A tyrosine on a β-strand is the landmark of this site on the target, a bacterial lumazine-binding protein. The same surface includes two strand phenylalanines and a helix that runs out into a histidine-bearing loop.

Target sequence: MTNTTYVQEYHAIVEVLSKYNEGGKKADSTIMRPAFSSQATIFGVDVDNKLTGGPIQGLFDVIDNVFHPSPEAKAAIARIDIVGTAASARIDTDDISGFRFTDFFNLLKVEGKWTVVSKIYHTHPSA

Starting minibinder, 81 residues: MTLEEIERNLRRAMRFALKLQVEAGIITEEEKEALLGDPDAEAAAEEILEAAEGEENSWAIEMAIEQIKRLLSEYRRAKAQ

The two are predicted to dock like this:
């Protein structure tokens, strides 16, 4: 039976997002990769106020090569909104490889699985 | 982080930035190898940062540059102690 409650969908999305959080914390893209569609994108605004980003593979490369394991990193899932097979979420992360981020995710339930199809982000100034 | 850990993380970010800068045509393979082999991490990091100035850097290069700046600052502070 494929009927699910809101609480079940909420926890399924939390599980998907936890892969992103753990992958960032351990600086290991193989941990977070299952959370994302292969067609997913990542975008932000650079220091010159220009659009930057592209395919999600860029995130995985940065996680593997720029980040380092950050056992003190803390993440908070600040918001999850779910309507049918679509959802959005916000995660705030402190002390992850020296960065602080706010991430906004768009997710779709594709063939019964929640997957991230879009991430946009803001890099907070150093504390 | 200890000075040794800071330098290790700094050189990892440097290696990634250099690889991408070669792929983007910003620096040559010879310049990359020289900087990878430079025992002076501080000087090599500064060269990578200078090479990125004024360029249309990919997101990955920009993230690497931001990490290099942060770690270089930490490296200098740790060395001064």

In the starting model, binder helix 4 placed W59 against that tyrosine, target Y121, and M63 against target V62, F99 and F101. Binder helix 1 lay along the target's helix and loop, with its F16 resting on target D61, N65 and V66. All structures here were predicted and each outcome came from comparing their computed interface scores, so nothing was measured.

## Design 1: N9→S

N9→S, in binder helix 1, scored below the starting design. Asparagine had rested against H68 in the target's loop, whereas serine only grazed it. The shorter side chain probably covered too little of the ring, and N9 was kept.

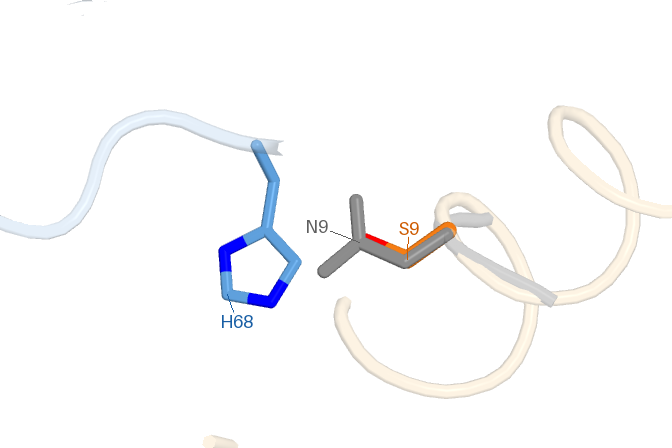
N9→S beside target H68, with the old side chain in gray, the new one in orange and the target in blue. Only one of the repeated predictions is pictured each time, with dashes for its possible hydrogen bonds; the text goes by what most predictions agree on, which may be fewer bonds.

## Design 2: R12→K

The calculation favored R12→K, also in helix 1, over the start. Arginine had hydrogen-bonded to the backbone of target F67 and leaned on H68. Lysine kept the F67 bond, added one to the backbone of target D64 and lay against N65, while binder M1 picked up contact with target H68. An ammonium group suits the free carbonyls at a helix end, which may explain the gain. This became the best design so far.

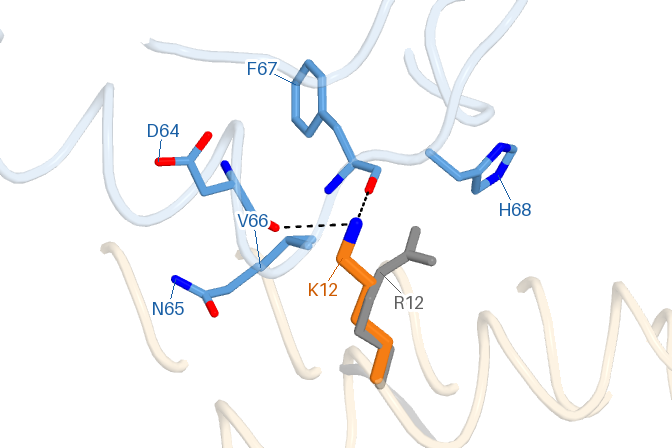
R12→K with target D64, N65, V66, F67 and H68.

## Design 3: N9→D

N9→D was far inferior by the score to the K12 design. Aspartate still lay against target H68, but binder M1 lost its contact with that residue. Since aspartate and asparagine are nearly the same shape, the added negative charge or the lost amide donor is a plausible cause.

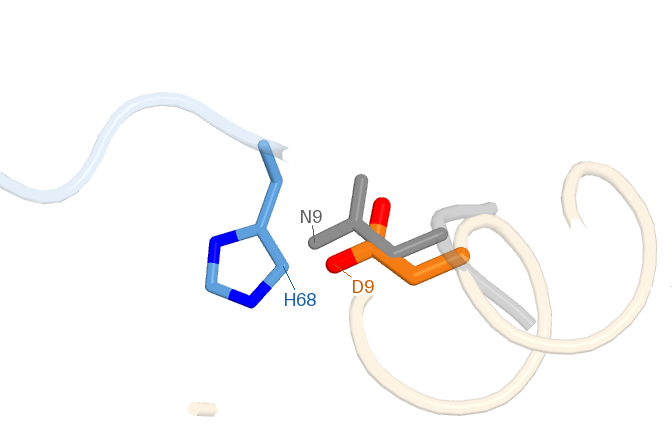
N9→D next to target H68.

## Design 4: E66→F

In helix 4, E66→F scored about level with the best design so far. Both side chains rested on target F99, so offering that phenylalanine an aromatic partner brought no evident benefit. E66 stayed.

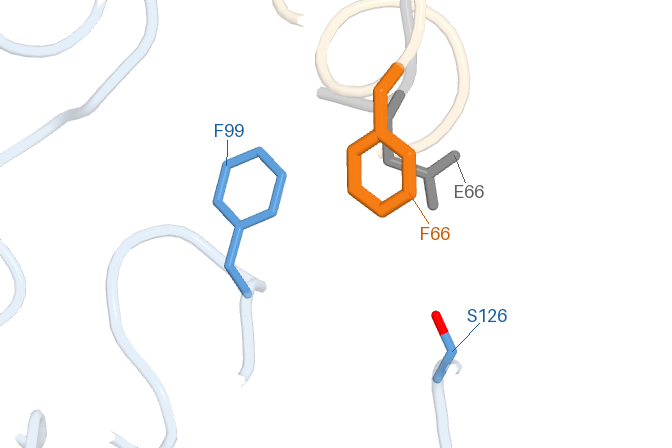
E66→F with target F99 and S126.

## Design 5: Q67→H

Q67→H was computed to be strongly unfavorable. From helix 4, glutamine had hydrogen-bonded to the backbones of target V66 and S97 while contacting V66 and F99. The histidine variant could not be placed reliably on the target, so a poor fit of its rigid ring is only a conjecture.

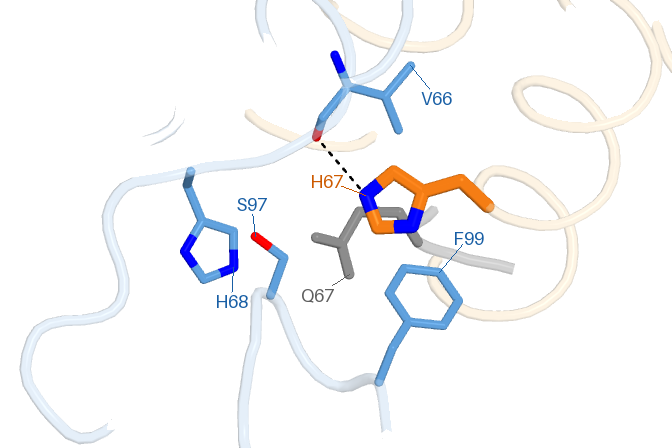
Q67→H with target V66, H68, S97 and F99.

## Design 6: Q67→W

Q67→W scored below the best design so far. Tryptophan exchanged glutamine's hydrogen bonds for nonpolar contact with target V62, V66, F67, F99 and F101, and the binder shifted. Binder M1 moved from target H68 to G98, binder N9 traded packing against H68 for a hydrogen bond to it, and binder K12 lost its bond to target D64 while gaining contact with V66. Accommodating the indole apparently cost more than the added packing returned.

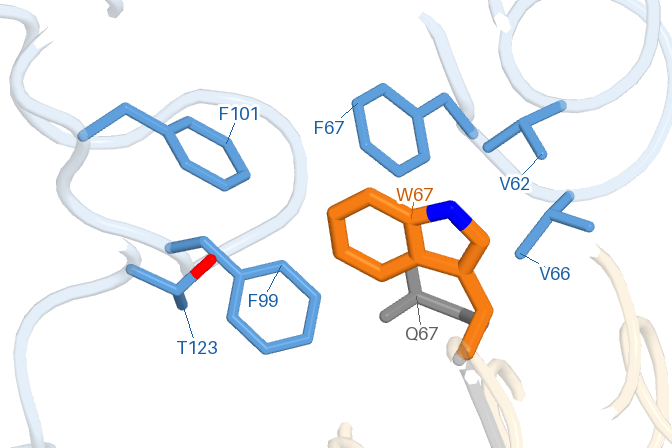
Q67→W, with the old binder overlaid on the new pose, among target V62, V66, F67, F99 and F101.

## Design 7: W59→K

The calculation disfavored W59→K. Tryptophan had nestled among target I42, T52, G58, L59, V62 and Y121, and hydrogen-bonded to Y121. Lysine touched only T52 and Y121. A flexible, charged chain seems a poor filler for this largely nonpolar pocket between the target's helix and strands.

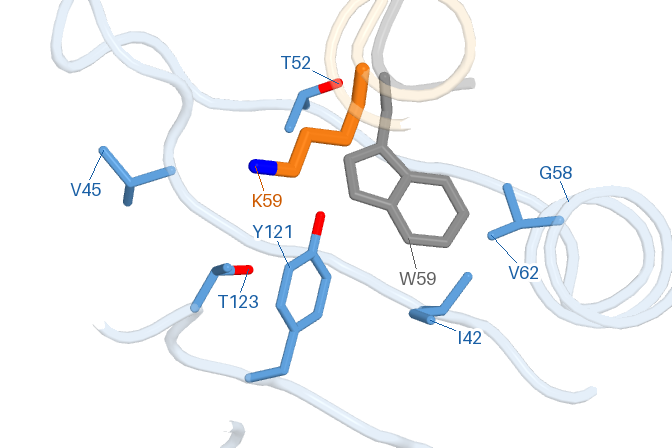
W59→K among target I42, T52, G58, V62 and Y121.

## Design 8: K12→Y

K12→Y scored far below the best design so far. Lysine had reached the backbones of target D64 and F67, but with tyrosine the prediction gave no trustworthy arrangement of the complex. The bulky ring may be unable to approach that backbone in the same way.

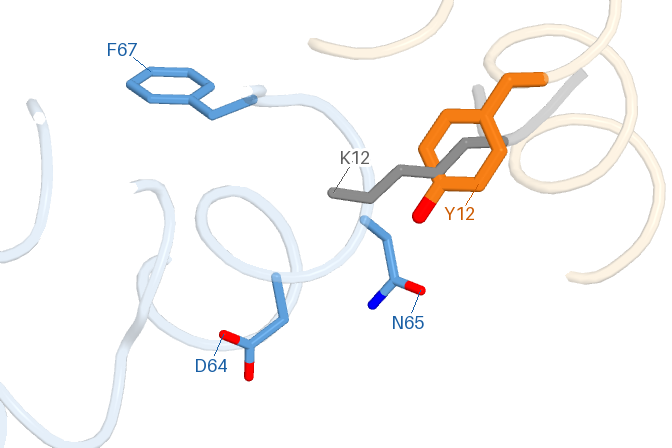
K12→Y with target D64, N65 and F67.

## Design 9: A64→L

A64→L, in helix 4, was heavily disfavored by the calculation. Alanine had just brushed target V66, and the leucine variant had no dependable placement. Crowding is a reasonable guess, because a light contact need not mean there is room for a larger residue.

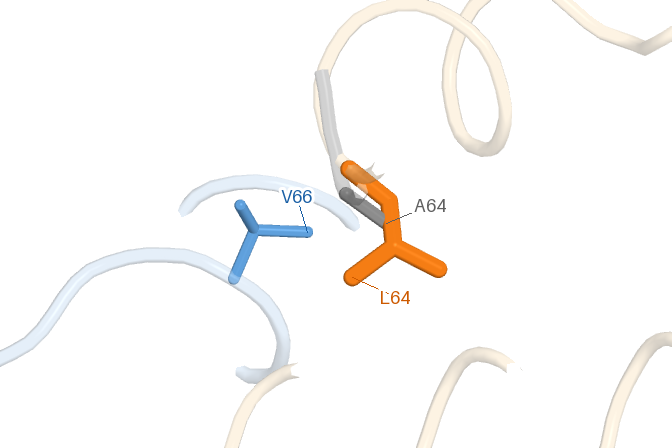
A64→L beside target V66.

## Design 10: W59→H

By the score, W59→H was inferior to the best design so far. Histidine retained the hydrogen bond to target Y121 and contact with T52 and Y121, but lost I42, G58, L59 and V62. Together with the lysine result, this suggests that filling the pocket mattered more than bonding to Y121.

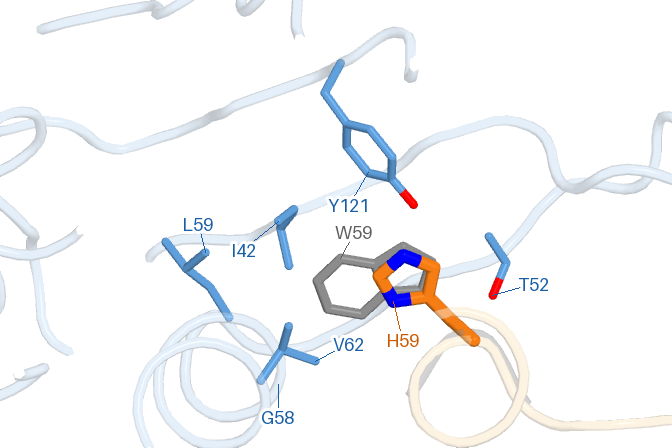
W59→H among target I42, T52, G58, L59, V62 and Y121.

## Design 11: A13→F

A13→F, in helix 1, was computed to be highly unfavorable. Alanine had made only glancing contact with target N65. The phenylalanine complex was too uncertain to interpret, although a lack of space beside the target helix would fit the result.

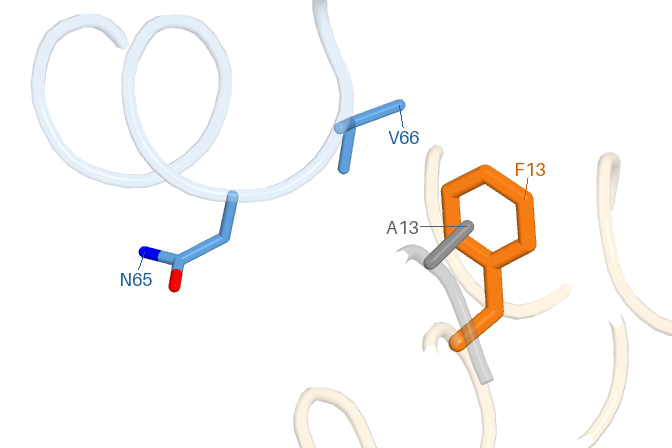
A13→F with target N65 and V66.

## Design 12: A13→Q

A13→Q also scored far below the best design so far. Glutamine reached further than alanine, hydrogen-bonding to the backbone of target N65 and touching V66. However, binder M1 and N9 both lost target H68, binder K12 lost its bond to target D64, and binder E62 came against the like-charged target D46. As with phenylalanine, the extra bulk may have disturbed how the binder sat.

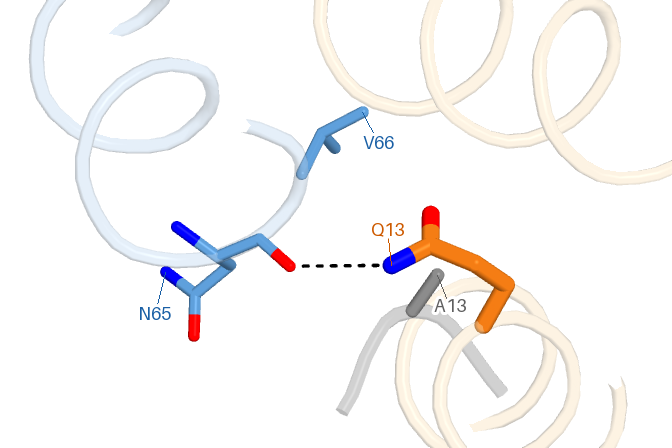
A13→Q with target N65 and V66.

## Design 13: W59→Y

W59→Y was far superior by the score to the K12 design. Tyrosine preserved contact with target I42, G58, V62 and Y121, added G53, and formed a backbone hydrogen bond with T52. It gave up the Y121 hydrogen bond and, in this model, the packing against T52 and L59. Unlike lysine and histidine it still spanned the pocket, and it perhaps fitted the adjoining strand better than tryptophan.

Although binder E62 drew near the negative charge of target D46, this became the best design so far, carrying K12 and Y59 forward.

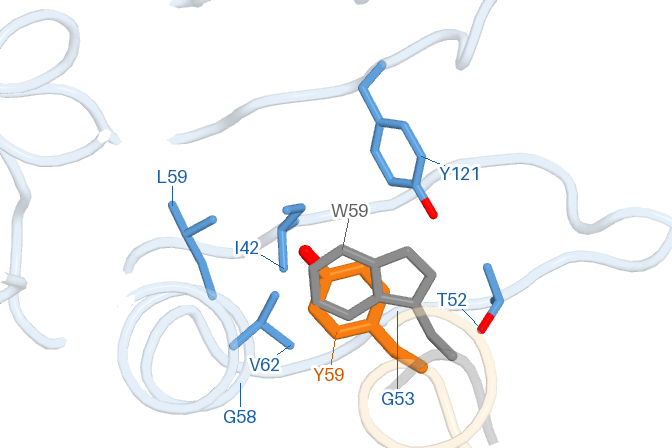
W59→Y among target I42, T52, G53, G58, L59, V62 and Y121.

## Design 14: E66→D

E66→D left the score essentially unchanged from the Y59 design. Glutamate by now only skimmed target V47 and F99, while aspartate settled against F99. Binder R70 gained hydrogen bonds to target S126 and the backbone of H124, but lost contact with G98. These exchanges brought no net advantage, and E66 was retained.

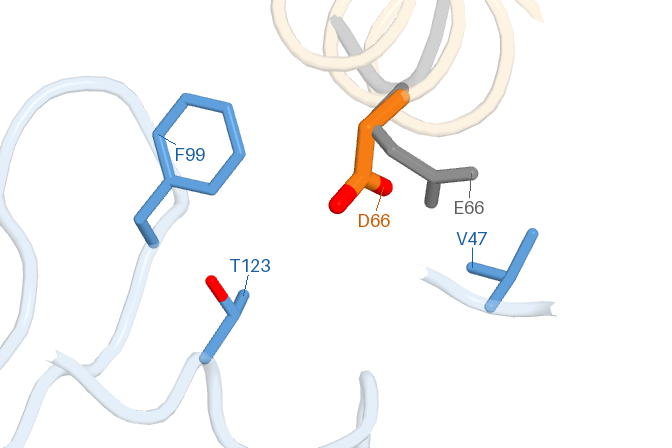
E66→D with target V47, F99 and T123.

## Design 15: N57→L

The calculation was indifferent to N57→L, in a binder loop. Asparagine had scarcely reached target T52 and leucine found no consistent partner, as might be expected at the fringe of an interface. The substitution was not kept.

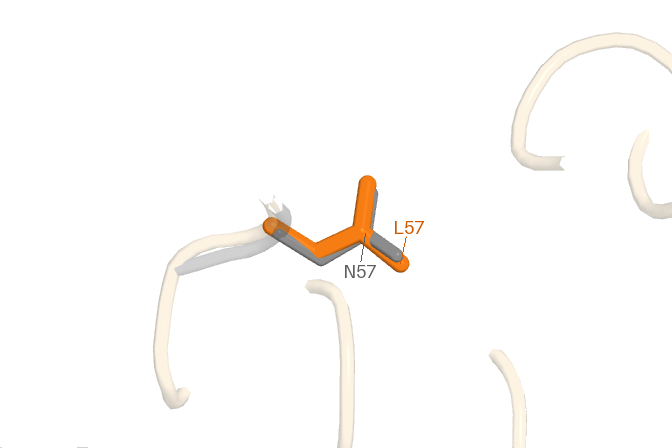
N57→L, with no target residue near enough to be drawn.

## Design 16: A60→P

A60→P scored on a par with the best design so far and was not adopted. Alanine had lightly touched target V62, and proline grazed both G58 and V62. Proline often disrupts helices, but it is better tolerated near their beginning, which probably applied here in helix 4.

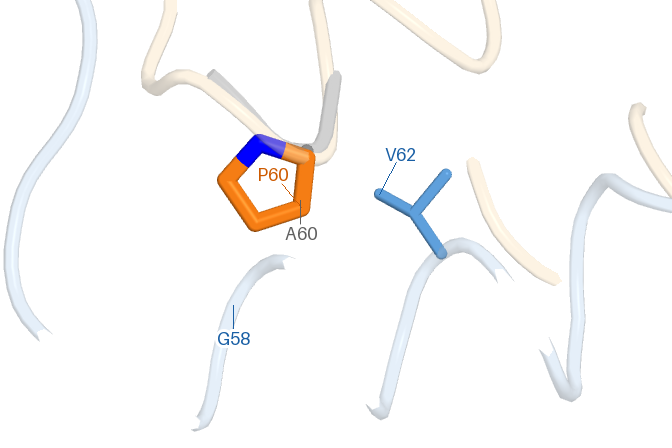
A60→P beside target G58 and V62.

## Design 17: K12→Q

K12→Q was computed to be roughly neutral, so K12 stayed. Glutamine preserved the bond to the target F67 backbone and the contact with N65, and bonded to the backbone of N65 in place of D64. Reaching the end of the target helix therefore seems more important here than carrying a positive charge.

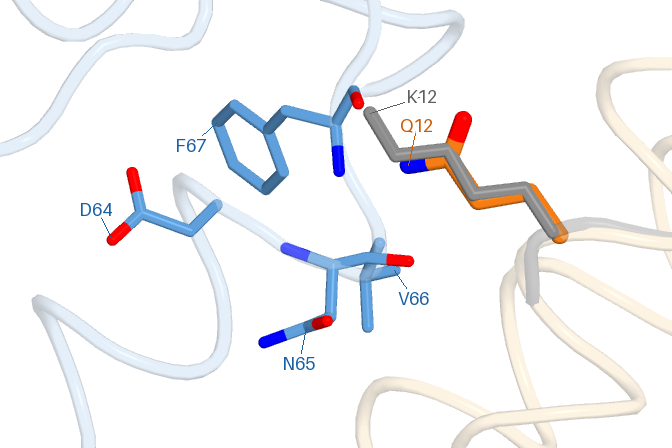
K12→Q with target D64, N65, V66 and F67.

## Design 18: R70→I

R70→I, in helix 4, scored above the Y59 design. Arginine had hydrogen-bonded to target H68 and the S97 backbone while lying against G98. Isoleucine made neither bond but covered both G98 and F99. Surface hydrogen bonds compete with water, so compact nonpolar packing may have been worth more. I70 joined K12 and Y59 in the best design so far.

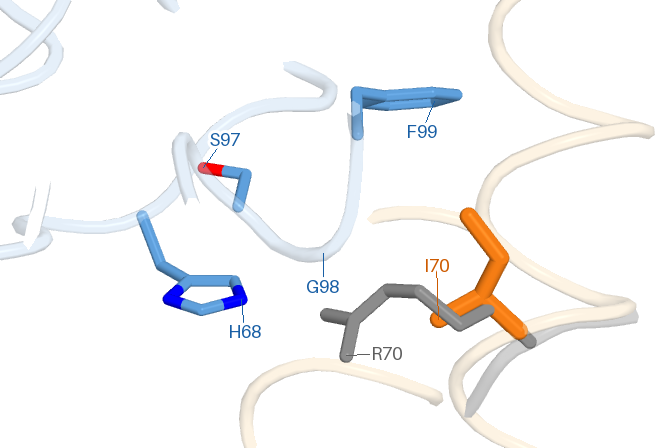
R70→I with target H68, S97, G98 and F99.

## Design 19: Q67→G

Q67→G scored about the same as the I70 design and was not carried forward. Glycine lost the bonds to the target V66 and S97 backbones and hardly contacted V66 or F99, and binder K12 lost its bond to target F67. The contacts do not explain why this cost so little. Glutamine's bonds appear dispensable, at least in this background, so histidine and tryptophan may have suffered from ring shape instead.

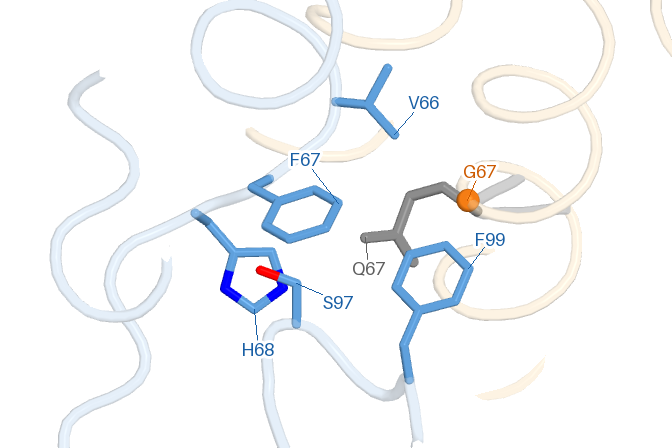
Q67→G with target V66, F67, H68, S97 and F99.

## What the predictions favor

The best overall was design 18, R12→K + W59→Y + R70→I, which scored far above the start and had a confidently predicted interface.

Final sequence: MTLEEIERNLRKAMRFALKLQVEAGIITEEEKEALLGDPDAEAAAEEILEAAEGEENSYAIEMAIEQIKILLSEYRRAKAQ

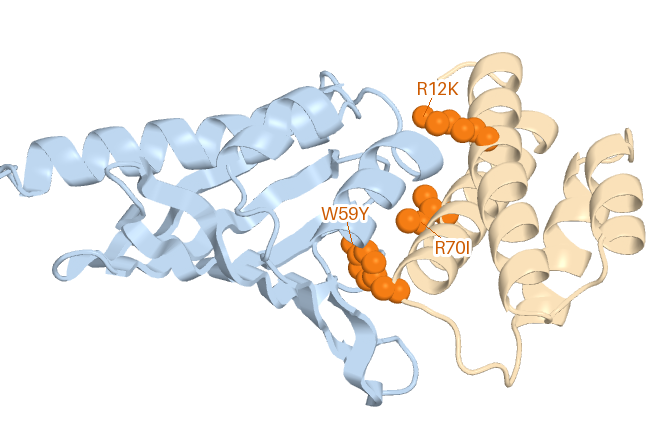
The whole final complex, with the target in pale blue, the binder in pale orange and binder K12, Y59 and I70 as orange spheres.

Above all, the predictions favor an aromatic residue at binder position 59 that spans the pocket from target I42 and Y121 to G58 and V62. Tyrosine ranked well ahead of tryptophan, with histidine and lysine behind both. At binder position 70 they prefer nonpolar isoleucine to arginine for covering target G98 and F99. At position 12 they favor a slender hydrogen-bond donor, lysine or glutamine, directed at the backbone where the target helix ends.

Asparagine was the best residue tried at binder position 9, against target H68. Binder F16 and M63 supplied nonpolar packing in both the starting and final models, though neither was varied. Binder positions 57, 60 and 66 tolerated the substitutions tried without benefit, and 67 accepted glycine as well as glutamine.

For predicted binding, the things to avoid in the binder are larger residues in place of A13 and A64, aromatic rings at 12 and 67, and serine or especially aspartate at 9.